# A nanobody against dihydrofolate reductase, side chain by side chain

The target was dihydrofolate reductase from Enterobacterales.

Target sequence: MIISLIAALTTNHIIGKKNVIPWYLPIDIKWFKYHTLYKPIIMGRKTFESIGKKPLLNRLNIVLSRNLLNNYNGVFIAENIDEALSLIQDAYEVMVIGGSEIYNVFLPRAQRLYLTYIHNMVEIDGDILFPDYDIREWKSIFNSFYKVREDCFCYLHFSILERY

Starting nanobody, numbered sequentially along its chain: EVQVVESGGGLVQPGGSLRLSCAASGFSLSTGRAIIGWYRQAPGNQHERVALISYGGTAFYPDSVKGRFTISRDNAKNTGYLQMNSLKSEDTAVYYCATFPTNYTGGKLQYWGQGTQVTVSS

The predicted pose of the binder on its target:
């Protein structure tokens, strides 16, 4: 099973602000959907709350929570990481979608990173960070660039990294 | 027709045993590498998870049934099972089977049965 992280981050590694994603980027939403559809996804409770407490459609949604909520409506509550991974170990790929605490725990185990780098965006007052990773441990296997608007220098860099 | 159907429920005395079956039709538990779960609901209560089994056979149980309930699967028969031993009155509930494909093979990403009644009474 491939363990993958997927995130959008600024050049300062900001992935969000308390309970709010501070940007709206339709092309990144399409990228996220394309790479997560029909795969198990793992998220923390705070991330689940930030998406409105609704499961993302057409994906097995796994929410990690010590405070057990009832498992229904397309959301699977796992008490810990070992339970989550053991139940889906036969899946081809699992997508870890956040938040910061969950990225930190999974990064040492990950084989792929699906990263959207947001360049030249106005400084965002964010306090939620993507974990530091050593680029020398990762091989770039995909790169694509997208200009967000004609009237600014803001662009997205879509990247897939594999661990050596 | 694509569905999951439970069977094997009934009336049993305390201390007795029942074996529930969960038959999938119209889709393959093996092709989707599906998780099988058993859930129960007593009147006025929320659904309680009582067993999970991975495609590879790793099982998980809450403390309330651990040691008494055993989940298993026969992928060749496209069927899951719940062996319930040492039954207690608090085990009285409607038992639901659910399946959760972990790889997309077409169709739904969850299948739930209609439930089978288990009643533990003197």

Structures and outcomes alike came from computation, not from experiment.

## CDR1 and CDR3

Let's begin with I35P in the binder's CDR1, where isoleucine rested against the target's Leu87. This edit, we should note, weakened predicted affinity, so the starting design remained the running best. The mutant could not be placed reliably on the target. Proline lacks an amide hydrogen and restricts the backbone, so it may have distorted the local fold.

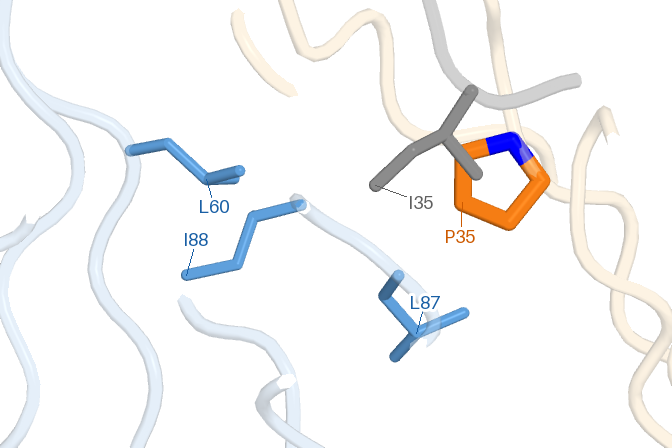
I35P beside target Leu60, Leu87 and Ile88, with the old side chain gray, the new one orange and target residues blue. Here and below, any dashes link polar atoms that lie close in one sampled model; the description keeps to bonds found in a majority of the models.

Next came L109Y in CDR3, where leucine lay against the target's Asn58 and Arg59. Modelled in the complex, this mutant was seemingly a stronger binder, and it became the running best. Tyrosine kept both neighbours and reached target Leu60, although binder Thr102 left target Ile88. The broad ring probably covered more nonpolar surface.

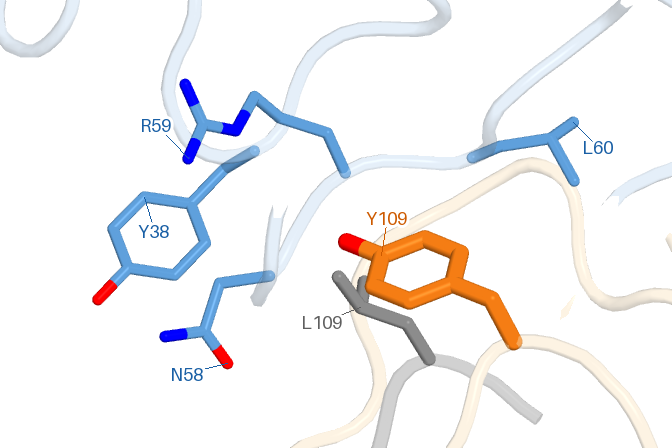
L109Y with target Tyr38, Asn58, Arg59 and Leu60.

On that background, Y104L replaced a CDR3 tyrosine that leaned on the target's Tyr38. Carrying it, the binder formed a weaker predicted interaction than the running best. Leucine only grazed target Tyr38 and Leu60, and among other changes, binder Tyr109 lost its contact with Leu60. The shorter side chain likely lacked the ring's reach.

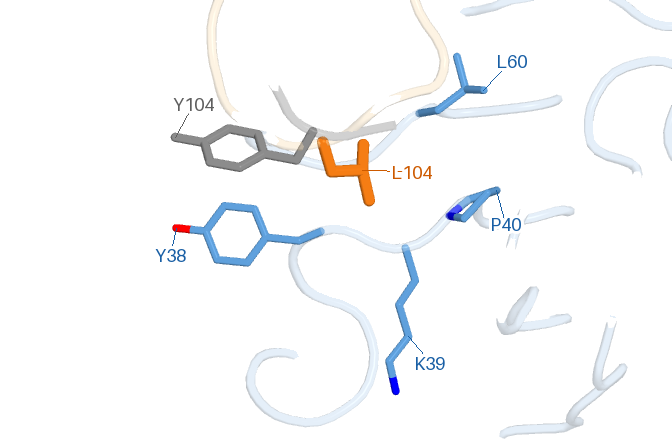
Y104L near target Tyr38, Lys39, Pro40 and Leu60.

## Around the target's Leu87 and Phe76

Now to CDR2 and S54D, at a serine that sat against the target's Leu87. Our model estimated that this edit greatly diminished binding. No dependable arrangement of the complex emerged, but burying a charge beside leucine would plausibly have been costly.

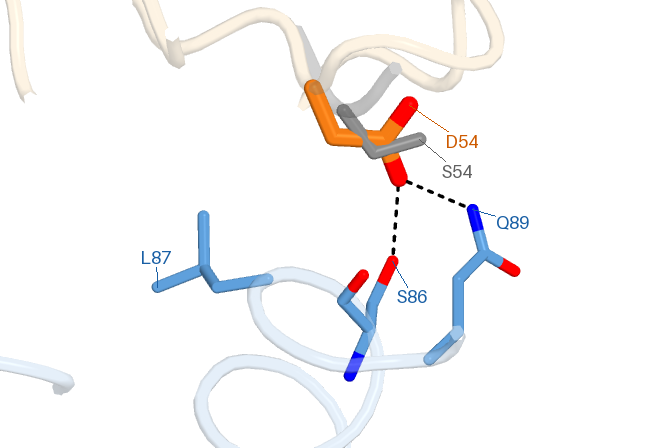
S54D beside target Ser86, Leu87 and Gln89.

I35R changed the CDR1 isoleucine, which by now touched both Phe76 and Leu87 of the target. Under this edit, predicted binding was far worse. The mutant's placement was uncertain, so we can only infer that a long, charged side chain did not suit this hydrophobic patch.

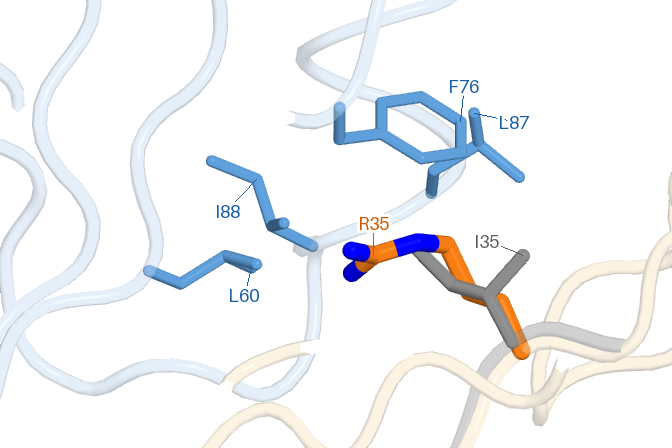
I35R laid onto the earlier design's pose, with target Leu60, Phe76, Leu87 and Ile88.

In CDR3, Q110S shortened a glutamine that touched the target's Gly74 and hydrogen-bonded to its backbone. The model said this weakened the interface. Serine found no lasting partner, and the binder shifted, its Phe60 leaving target Leu87 and its Tyr104 leaving target Tyr38. Serine was presumably too short to span the gap.

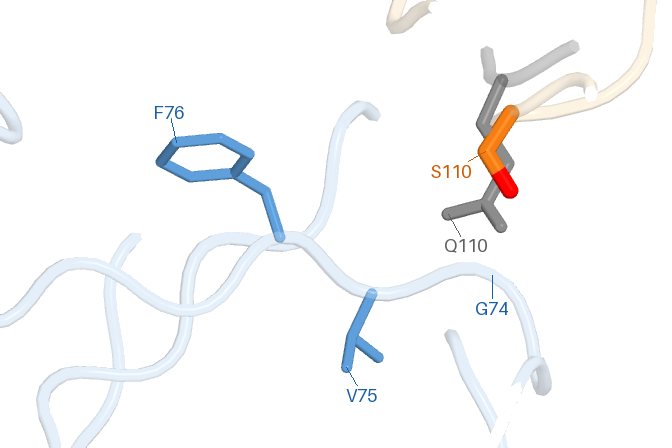
Q110S with target Gly74, Val75 and Phe76.

What about I35V, which trimmed one carbon from the isoleucine lying on target Phe76 and Leu87? Here predicted affinity fell. Valine held only Leu87, and the binder moved. Its Asn103 gained hydrogen bonds to the target's backbone, but its framework Arg49 lost salt bridges to target Glu79 and Glu83. Taken with proline and arginine, this suggested that both isoleucine's size and its nonpolar character mattered.

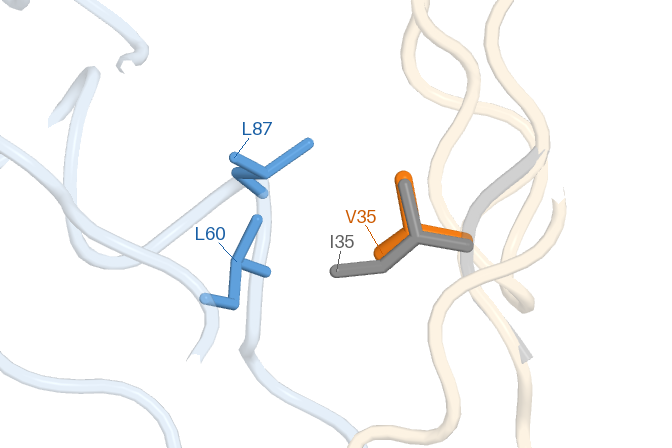
I35V near target Leu60 and Leu87, with the old binder laid onto the new pose.

F100V exchanged a CDR3 phenylalanine that met the target's Phe76. In the modelled complex, this mutant appeared a much weaker binder. Valine still touched Phe76, while binder Tyr109 lost target Leu60. The ring may have supported the packing around it, though the contacts alone did not explain so large a drop.

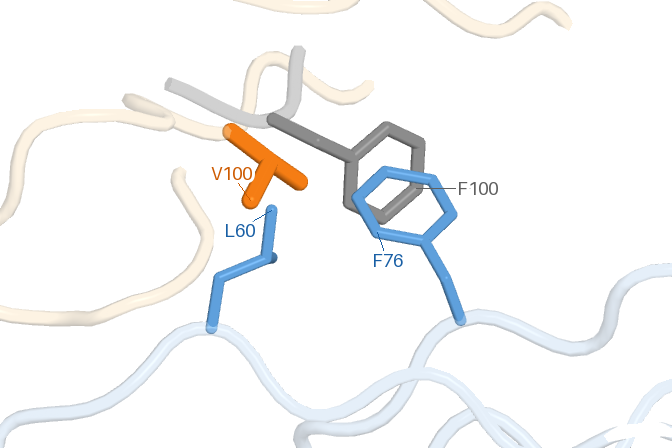
F100V with target Leu60 and Phe76.

S54F brought us back to the CDR2 serine against target Leu87. With it, the computed interaction was weaker than that of the running best. Phenylalanine reached target Phe76, Glu83, Ser86 and Leu87, but the binder shifted, and its Phe60, Thr102 and Tyr104 each lost a partner, despite some new contacts. Since aspartate had also fared poorly, the site seemed to prefer something small and uncharged.

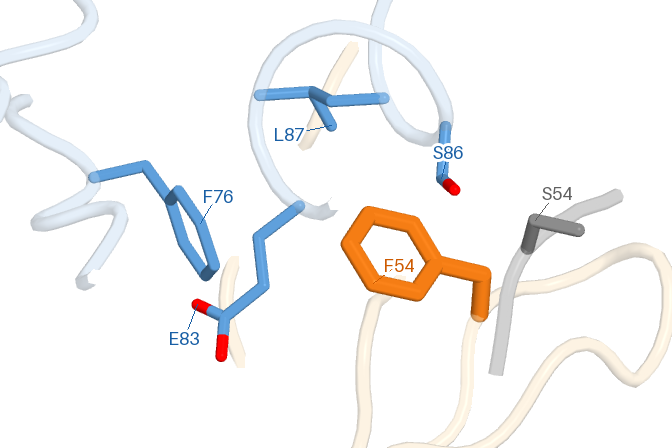
S54F among target Phe76, Glu83, Ser86 and Leu87.

## Facing the target's loops

Next door in CDR2, Y55D replaced a tyrosine that only brushed the target's Asp90. By our model's estimate, binding dropped sharply. No trustworthy pose was found, but repulsion between the two carboxylates, on top of losing the ring, was one possible cause.

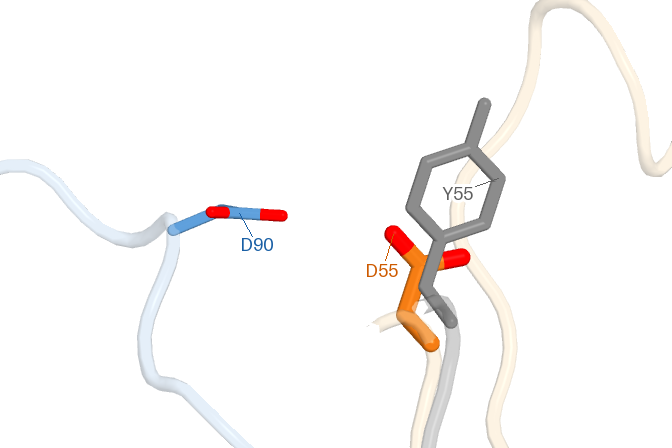
Y55D beside target Asp90.

Y104F removed just the hydroxyl from the CDR3 tyrosine resting on target Tyr38. Under this edit, binding was expected to be worse. The ring touched target Asn58 instead, and binder Gln110 lost its hold on target Gly74. As neither leucine nor phenylalanine could stand in, the whole tyrosine probably helped to seat the loop.

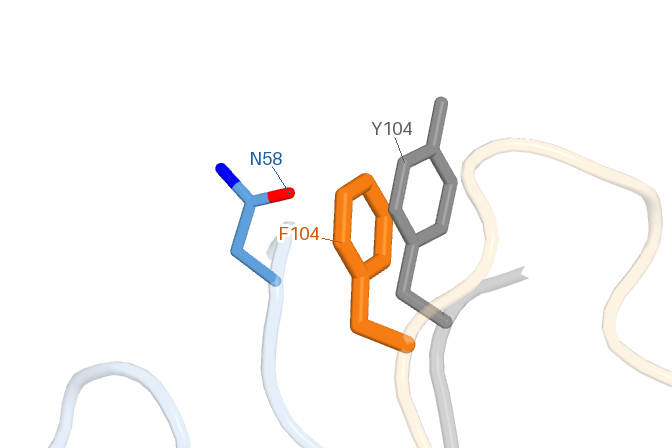
Y104F near target Asn58, with the old binder laid onto the new pose.

Then came N103R, at a CDR3 asparagine with no consistent target partner in the running best. The model said this greatly strengthened the interface, making L109Y+N103R the running best. Arginine hydrogen-bonded to the backbone of target Asp90 and to target Tyr92, and also lay against that tyrosine. Its length and hydrogen-bond donors likely secured this loop. Elsewhere, binder Thr102 regained target Ile88, while binder Arg49 lost its bridge to target Glu79.

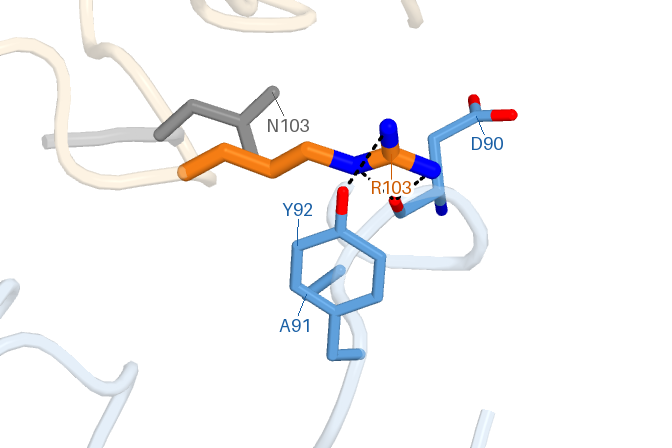
N103R with target Asp90, Ala91 and Tyr92.

Y55S altered the CDR2 tyrosine, which now pressed on target Asp90. This edit markedly weakened predicted affinity. Serine made a hydrogen bond to Asp90, yet binder Arg103 lost its grip on both Asp90 and Tyr92. Considering both replacements, the ring may have helped to organize this corner of the interface.

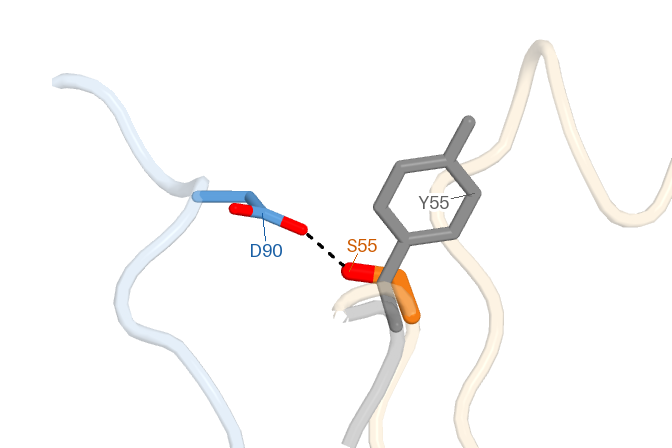
Y55S beside target Asp90.

## The target's Leu60 and the nearby helix

P101N replaced a CDR3 proline that just skimmed the target's Leu60. As modelled, the mutant seemed a weaker binder. Asparagine was equally peripheral, and the binder even gained contacts elsewhere, so contacts did not account for the result. Perhaps proline had been stiffening the loop.

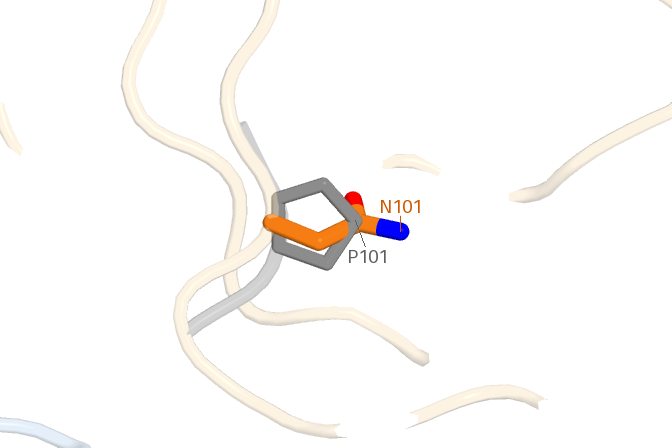
P101N, with no target residue close enough to be drawn.

F60M changed the CDR2 phenylalanine that lay across Glu83, Ser86 and Leu87 of the target's helix. Carrying methionine, the binder made a weaker predicted interaction than the running best. Contact with Ser86 disappeared, binder Ile35 left target Phe76, and binder Arg49 lost target Leu68 and Glu83. New CDR3 contacts apparently did not compensate, and a flexible chain probably braced the helix less well than a flat ring.

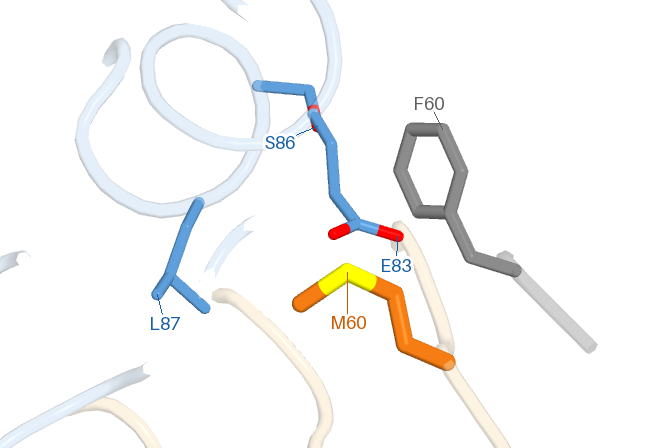
F60M against target Glu83, Ser86 and Leu87.

T102I edited the CDR3 threonine that touched the target's Ile88. Our model estimated that it boosted binding, and it joined the running best. Isoleucine kept Ile88 and added target Leu60, Asp90 and Ala91, likely because a larger, nonpolar branch filled the space better. Binder Arg49 recovered its bridge to target Glu79, while binder Tyr55 came away from Asp90.

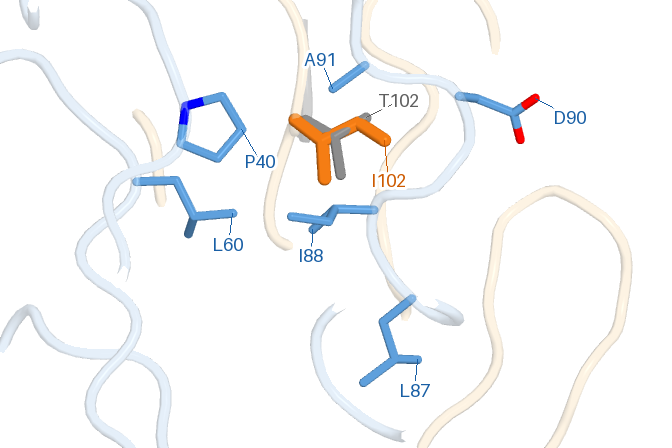
T102I among target Pro40, Leu60, Leu87, Ile88, Asp90 and Ala91.

## The interface as a whole

The best design overall carried L109Y+N103R+T102I. Its predicted binding ranked far above that of the start, and its interface was modelled with confidence.

Final sequence: EVQVVESGGGLVQPGGSLRLSCAASGFSLSTGRAIIGWYRQAPGNQHERVALISYGGTAFYPDSVKGRFTISRDNAKNTGYLQMNSLKSEDTAVYYCATFPIRYTGGKYQYWGQGTQVTVSS

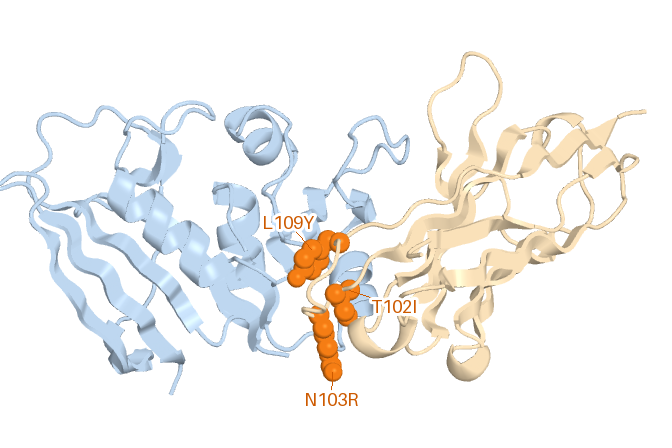
The whole final complex, with the target pale blue, the binder pale orange and side chains that differ from the start as orange spheres.

So what did this target want from a binder? Around its Phe76 and Leu87, the predictions favored a closely fitted hydrophobic surface: binder Ile35, the rings of Phe60 and Phe100, and a small, neutral Ser54. Binder Leu52 shared that surface and Arg49 paired with target Glu79 and Glu83, though neither binder position was varied.

In the binder's CDR3, they favored a branched nonpolar residue at 102, arginine at 103 to reach target Asp90 and Tyr92, tyrosines at 104 and 109 near target Tyr38, and a glutamine at 110 long enough to bond to the target's backbone.

They disfavored charge beside target Leu87, bulk at binder position 54, proline or a shorter branch at 35, and giving up the interface's aromatic rings. They also favored keeping binder Tyr55 and Pro101, which appeared to matter more than their light contacts suggested.